# An antibody Fv against a CENP-V/GFA domain

An aspartate, set in a helix between a glutamate and a glutamine, marked the site on this target, a CENP-V/GFA domain-containing protein from Alphaproteobacteria.

Target sequence: MPKFSGSCLCGKIKLRGNGNINVSPNCHCADCRRATGAVYATMLFITEDQVEIEGTPSTFHHKSDRGSDMEKCFCSNCGSQVFGRNSSRPGILSLRAGIIDQTELINPTVNVFLSSKVTSTPINNQLPAYDKMPN

Starting Fv: VH: EVQLVESGGGLVQPGGSLRLSCATSGYLPGIIYMHWVRQAPGKGLEWVASIRVEDGETNYNQRFKGRFTISLDKSKRTAYLQMNSLRAEDTAVYYCASTQRLNKYYWGQGTLVTVSS VL: DIQMTQSPSSLSASVGDRVTITCRASQSASYFFINYVHWYQQKPGKAPKVLISYVDDLQSGVPSRFSGSGSGTDFTLTISSLQPEDFATYYCQHENVAHQTFGQGTKVEIK

Co-folded model of the target and the binder:
Amino acid sequence: MPKFSGSCLCGKIKLRGNGNINVSPNCHCADCRRATGAVYATMLFITEDQVEIEGTPSTFHHKSDRGSDMEKCFCSNCGSQVFGRNSSRPGILSLRAGIIDQTELINPTVNVFLSSKVTSTPINNQLPAYDKMPN
Amino acid sequence: EVQLVESGGGLVQPGGSLRLSCATSGYLPGIIYMHWVRQAPGKGLEWVASIRVEDGETNYNQRFKGRFTISLDKSKRTAYLQMNSLRAEDTAVYYCASTQRLNKYYWGQGTLVTVSS
Amino acid sequence: DIQMTQSPSSLSASVGDRVTITCRASQSASYFFINYVHWYQQKPGKAPKVLISYVDDLQSGVPSRFSGSGSGTDFTLTISSLQPEDFATYYCQHENVAHQTFGQGTKVEIK
Repeated sequence: MPKFSGSCLCGKIKLRGNGNINVSPNCHCADCRRATGAVYATMLFITEDQVEIEGTPSTFHHKSDRGSDMEKCFCSNCGSQVFGRNSSRPGILSLRAGIIDQTELINPTVNVFLSSKVTSTPINNQLPAYDKMPN
Repeated sequence: EVQLVESGGGLVQPGGSLRLSCATSGYLPGIIYMHWVRQAPGKGLEWVASIRVEDGETNYNQRFKGRFTISLDKSKRTAYLQMNSLRAEDTAVYYCASTQRLNKYYWGQGTLVTVSS
Repeated sequence: DIQMTQSPSSLSASVGDRVTITCRASQSASYFFINYVHWYQQKPGKAPKVLISYVDDLQSGVPSRFSGSGSGTDFTLTISSLQPEDFATYYCQHENVAHQTFGQGTKVEIK
């Protein structure tokens, strides 16, 4: 199983893992754009028992459009978003791909919420693509 | 370590009612779901109902729709299964289970419900 | 709702044998490419316990001789070298937000 490490910008939150990445979406939804300040978010989905977290992230709680409880976890010192949780996907962390040190592991597998994509954002058209979440 | 303890099982006549309890020693914010699963003698596992701890949203196996109700009392850290209009085929061991953060899954010891005239 | 069909319903094997149990979903058990299939072990007179979550994520304390594989509709639990303590009934399970379904179980008996 591949090993990985990552941290927030200031280093106060660190993570380590050695597990399989289940799926890696590029999410173009407005919530992801607002939460990250980027025009889309790339995430790595991994089971949370495969990840060790050092430090104490702050959590922003909100509801998804479907009513799921969402957690967006970030460093209160530097603002880096590090991972999230979704109550409809218990046991899965959505790691923010940009904090991972082993960049060769960052290989998006799908584009989701393309109906909300910024027009100027280029995408890899070879990936599966969905206007919203796939069924 | 989370412990789940079921109680309230016993002998009941067809058409009767029974309420099962599942007390947990666990920290509720770490628990995502509480579940009831049953097992008839010599048979496999059958999901009955689930409740999401954060907001109380419930989901049921359609076989029991209208007869069984799951609920949660957060202050007592106890989930319940209210069973009405019981039938002989409802005879089973009823397990309480929980889904928790960090992929932790706990099951109680079960409580036997016998529906017999 | 998705139905889970296990095969075989029972088997007898010797200590040291490789055992394979299959589980087929009536339609895809995936949600957003995550396969929501779990494997349970139940020993006689005991409550079930989770061995494997999400197809291949081994639970803490589960011996490495247990493994899972599969995607979509076809899933497999493998015991690479059967031990006496592995005498039990094994269940696959699918879950989604609204519903859970167990397979009918596979009883593993030691010859």

Every structure and every verdict on binding came from computation, not measurement. Numbering is sequential along each chain; binder residues carry VH or VL, and all others belong to the target. Each variant was built on and compared with the template, the best design up to that point.

## The acidic helix and its neighbouring loops

The first variant combined VH I32L, VH R101K and VL D57N, and far outperformed the starting design in silico. VL Asp57 had sat near the similarly charged Asp49, whereas the neutral asparagine lay against Met1 and Gly19 and hydrogen-bonded to Asn20. VH Lys101 met Glu52, giving up the arginine's salt bridge to Glu71 and its proximity to positive Arg85. VH residue 32 moved from Pro90 to Glu48 and Asp49. Relief of charge repulsion plausibly helped, and all three mutations entered the template.

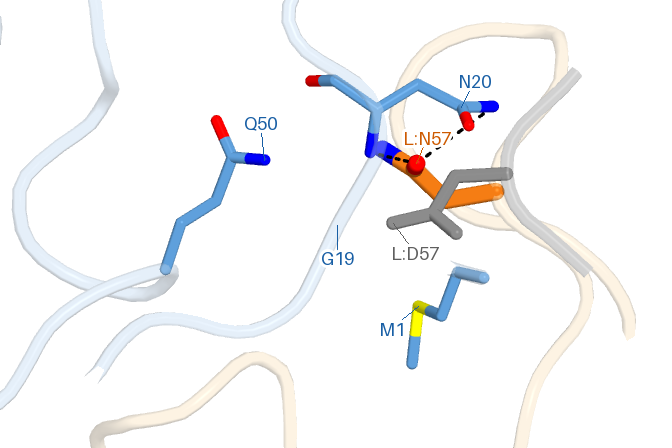
VL D57N near Met1, Gly19 and Asn20, with the old binder laid onto the new pose (old side chain gray, new orange, target residues blue). Here and below, any dashes link polar atoms that lie close in one sampled model; a bond that most other predictions lack is treated as absent in the text.

With VH L102Y, VH N103D and VL F32Y, the modelled interaction got much weaker. No reliable pose emerged. In the template, VH Leu102 had nestled among Arg16, Gly17, Val51 and Glu52, and both it and VH Asn103 hydrogen-bonded to Asp49, backbone to backbone. Extra bulk or negative charge may have disrupted that pairing.

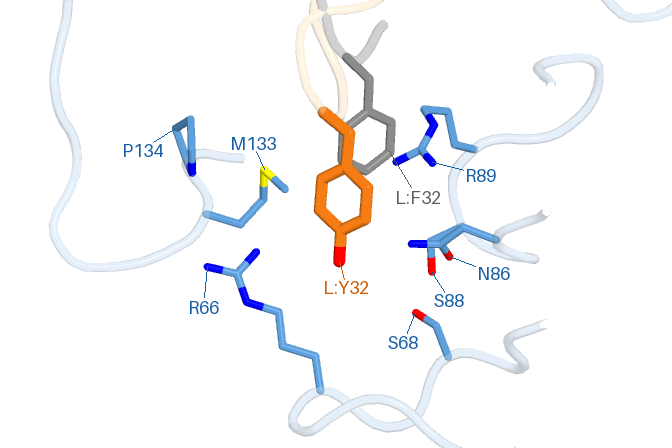
VL F32Y with Arg89, Met133 and Pro134.

VL S30D, VL F33I and VL N57D were predicted to destabilize the complex severely. VL Ser30 had lacked a steady partner, but VL Phe33 had touched Val23, Val110, Tyr130 and Pro134. Losing that ring while adding acids to face an acidic site could have been costly, although the new pose was too uncertain to tell.

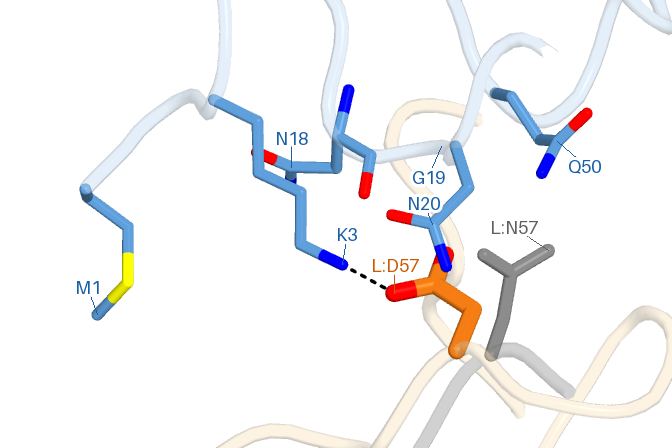
VL N57D beside Met1, Gly19 and Asn20.

Together, VH M34L, VL Q59M and VL E95R were predicted to boost binding. VL Glu95 had made no steady contact, whereas the arginine formed a salt bridge with Asp49. Neither VH Leu34 nor VL Met59 consistently touched the target, so the charge reversal was the likeliest explanation, though it was never tested alone. All three were carried forward.

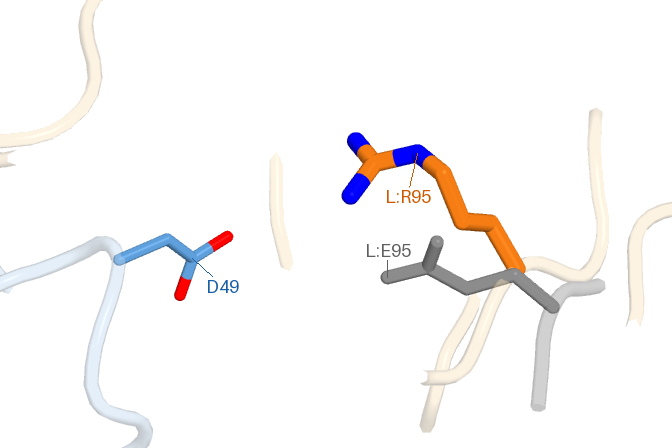
VL E95R and the target's Asp49.

VH Q100A with VL Y31L left predicted binding about the same. VH residue 100 only grazed Asp49 in either form. VL Leu31 lost the tyrosine's hydrogen bond to the Ser88 backbone but kept Arg89 and reached Ile92, perhaps an even trade.

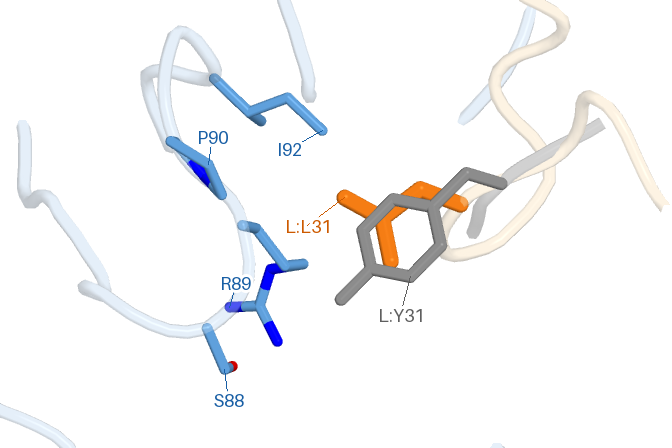
VL Y31L beside Ser88, Arg89, Pro90 and Ile92.

## CDR-H3 and the hydrophobic patch under CDR-L1

The variant bearing VH L102R and VL I34V underperformed badly in silico. The pose shifted, and VH Arg102 lay against Glu48, abandoning the leucine's niche and its backbone bonds to Asn18 and Asp49. The shorter VL Val34 kept Ile92 but lost Thr47. A long cation may have fitted poorly beside Arg16.

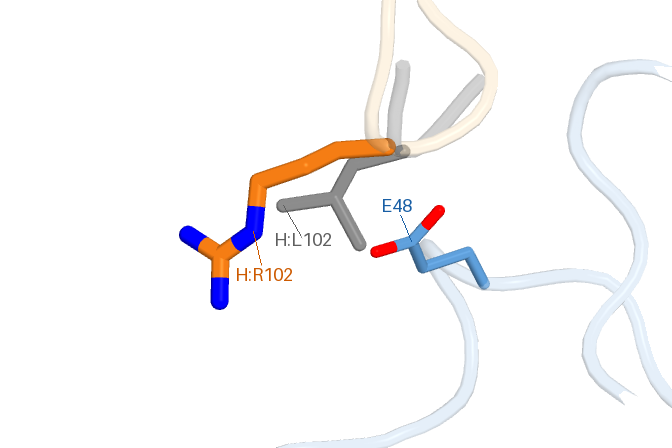
VH L102R near Glu48, with the old binder laid onto the new pose.

VH N103H and VL F33W were predicted to stabilize the complex. The histidine preserved the backbone bond to Asp49 and rested against Met1, Asn18 and Gln50, giving up the asparagine's hydrogen bond to Asn18. In this template VL Phe33 had reached Val23 and Pro134; tryptophan added Val110 and Met133, its broader ring probably covering this nonpolar patch more fully. Both mutations joined the template.

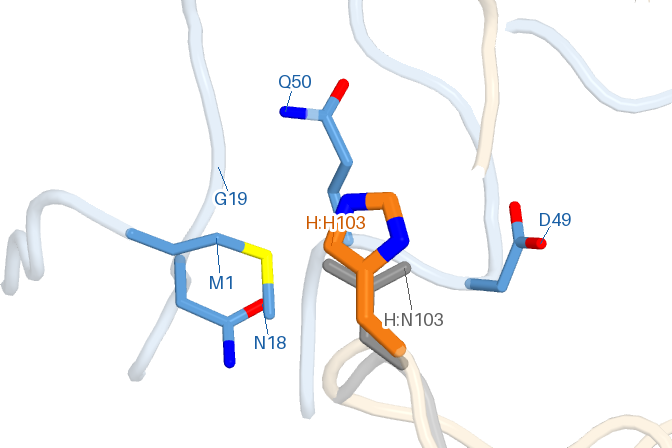
VH N103H among Met1, Asn18, Asp49 and Gln50.

After VL Y31F, VL W33F and VL N57D, the modelled interaction got weaker. Lacking a hydroxyl, VL Phe31 made no hydrogen bond to Ser88, and VL Phe33 fell short of Val110 and Met133. VL Asp57 still bonded to Asn20 but lost Met1. Several small losses may have added up.

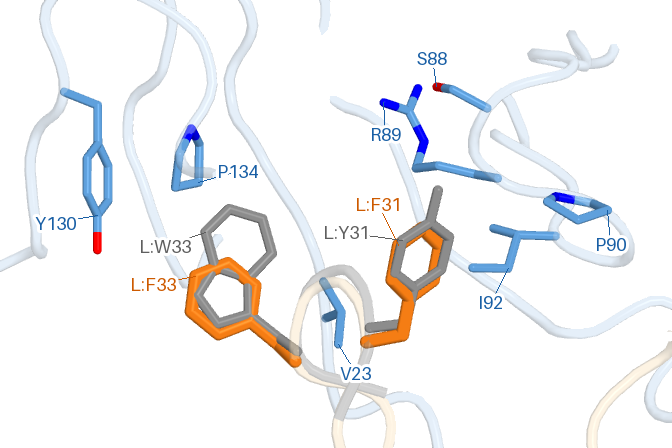
VL W33F and VL Y31F with Val23, Ser88, Arg89 and Pro134.

VH K101E, VL Y36E and VL Y54H were predicted to diminish binding sharply. The variant could not be placed with confidence. VH Lys101 had lain against Glu52, where a glutamate would likely be repelled. VL Tyr54 had covered Thr47 and hydrogen-bonded to Asp49, while VL Tyr36 had merely brushed Pro90 and Ile92.

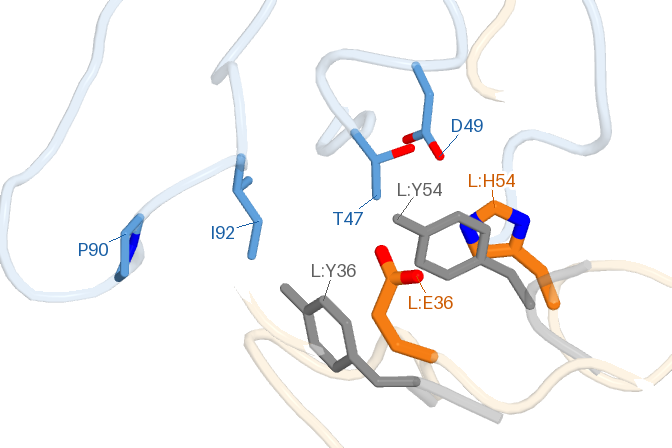
VL Y54H and VL Y36E near Thr47, Asp49, Pro90 and Ile92, with the variant laid onto the template's pose.

Combining VH L32M, VH L102F and VL V97M made the modelled interaction far weaker. In a shifted pose, VH Phe102 kept the backbone bond to Asp49 but left the leucine's niche for Glu48 and Ile53, suggesting that the ring did not fit. VH Met32 lost Glu48 and Asp49, while VL residue 97 stayed on Pro90.

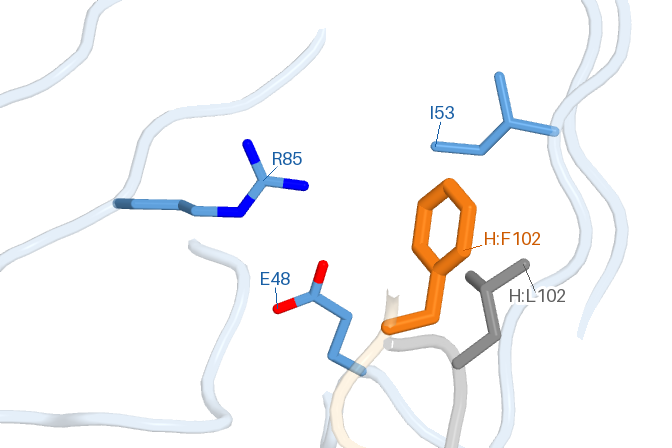
VH L102F near Glu48, Ile53 and Arg85, with the old binder laid onto the new pose.

A variant with VH L102Y, VL Y31R and VL N57L greatly underperformed the template in silico. Without a trustworthy pose, explanations remained guesses: tyrosine may have crowded the niche, arginine may have repelled Arg89, and leucine offered Asn20 no polar side chain.

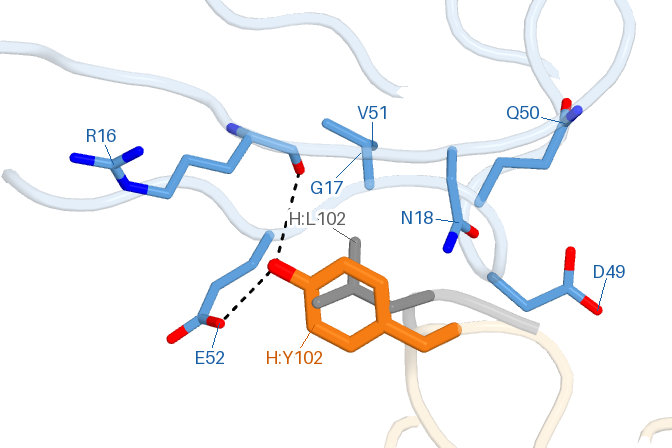
VH L102Y among Arg16, Gly17, Val51 and Glu52.

## The VL loops and the rim of the site

VL F32Y and VL L58A performed on a par with the template in silico. Either ring touched Phe45, Arg89 and Met133, and VL residue 58 only skimmed Met1 before and after. This tolerance suggested that the earlier loss involving VL F32Y owed more to its companions, VH L102Y and VH N103D.

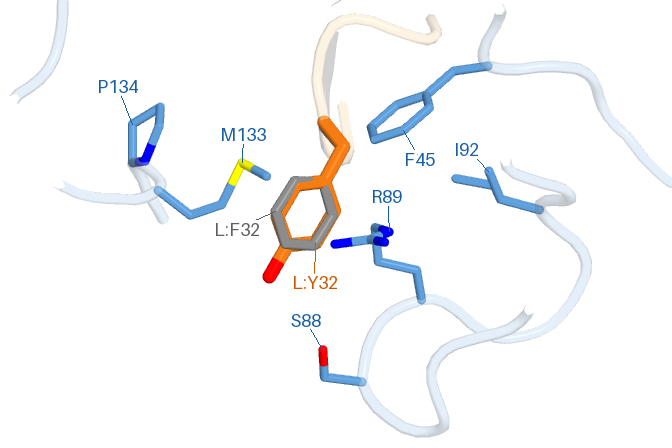
VL F32Y beside Phe45, Arg89 and Met133.

VH K101R, VL Y54P and VL V97L were predicted to destabilize the complex greatly. VH Arg101 gained Val51 and VL Leu97 gained Gly91, but VL Pro54 lost the tyrosine's hold on Thr47 and Asp49. That loss, perhaps with proline's constraint on the backbone, seemed to outweigh the gains.

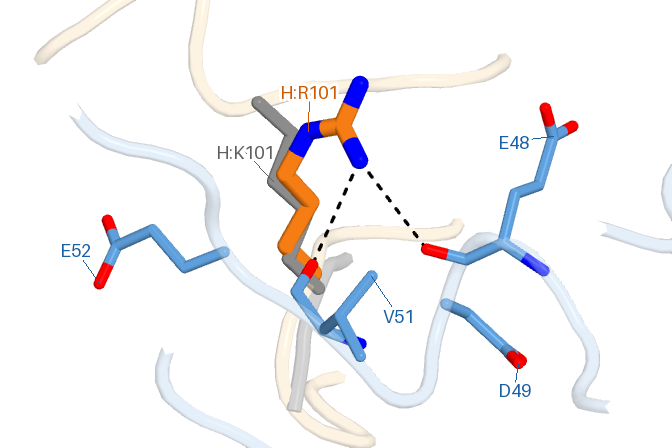
VH K101R near Glu48, Asp49, Val51 and Glu52.

With VL Y31Q and VL N57T, the modelled interaction held roughly steady. VL Gln31 let go of Ser88 and Arg89, implying that those contacts were dispensable. VL Thr57, still small and polar, retained Met1 and the hydrogen bond to the Asn20 backbone.

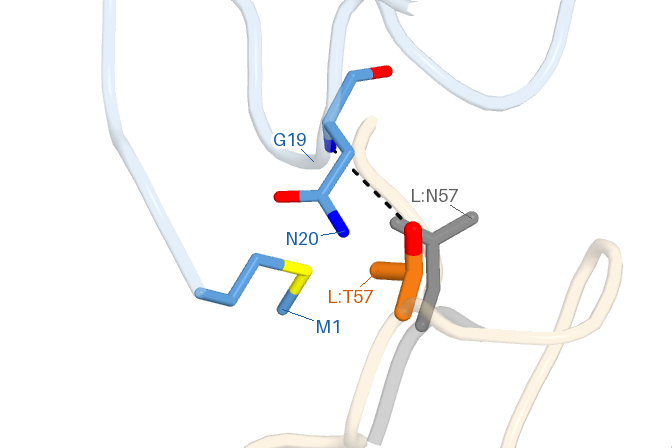
VL N57T beside Met1, Gly19 and Asn20.

VH Y105K, VL Y31P and VL F32L were predicted to diminish binding steeply. VH Lys105 replaced a hydrogen bond to Asp49 with a salt bridge, and VL Leu32 kept the phenylalanine's partners, so the contacts explained little. VL Pro31 lost Ser88 and may have distorted CDR-L1, since VL Trp33 also lost Met133 and VL Ile34 lost Thr47.

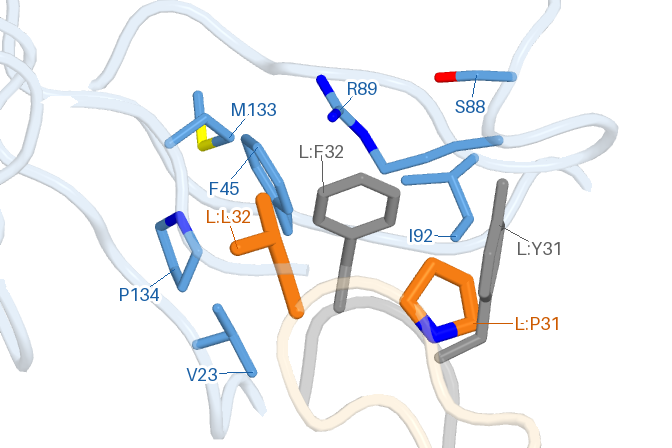
VL F32L and VL Y31P with Phe45, Ser88, Arg89 and Met133.

## The whole interface

The best design carried VH I32L, M34L, R101K and N103H with VL F33W, D57N, Q59M and E95R. It far outperformed the start in silico, and its interface was predicted with confidence.

Final Fv: VH: EVQLVESGGGLVQPGGSLRLSCATSGYLPGILYLHWVRQAPGKGLEWVASIRVEDGETNYNQRFKGRFTISLDKSKRTAYLQMNSLRAEDTAVYYCASTQKLHKYYWGQGTLVTVSS VL: DIQMTQSPSSLSASVGDRVTITCRASQSASYFWINYVHWYQQKPGKAPKVLISYVDNLMSGVPSRFSGSGSGTDFTLTISSLQPEDFATYYCQHRNVAHQTFGQGTKVEIK

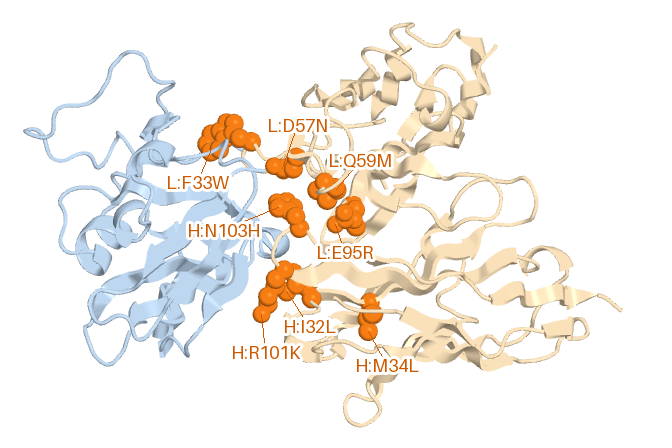
The final complex, with the target pale blue, the binder pale orange and side chains that differ from the start as orange spheres.

The predictions favored surrounding Asp49 with complementary partners: a positive charge at VL Arg95, hydrogen bonds from VL Tyr54 and VH Tyr105, and the backbone of VH Leu102 and VH His103. They also favored leucine at VH 102, an aromatic at VL 32, tryptophan at VL 33 over the hydrophobic patch, and a small, neutral, polar side chain at VL 57 facing Asn20. VL 31 tolerated leucine or glutamine.

They disfavored variants that put an aromatic or arginine at VH 102, added acids near the acidic helix, replaced VL Tyr54 or introduced proline into the contacting VL loops. Because mutations always came in groups, each single-position preference remained an inference.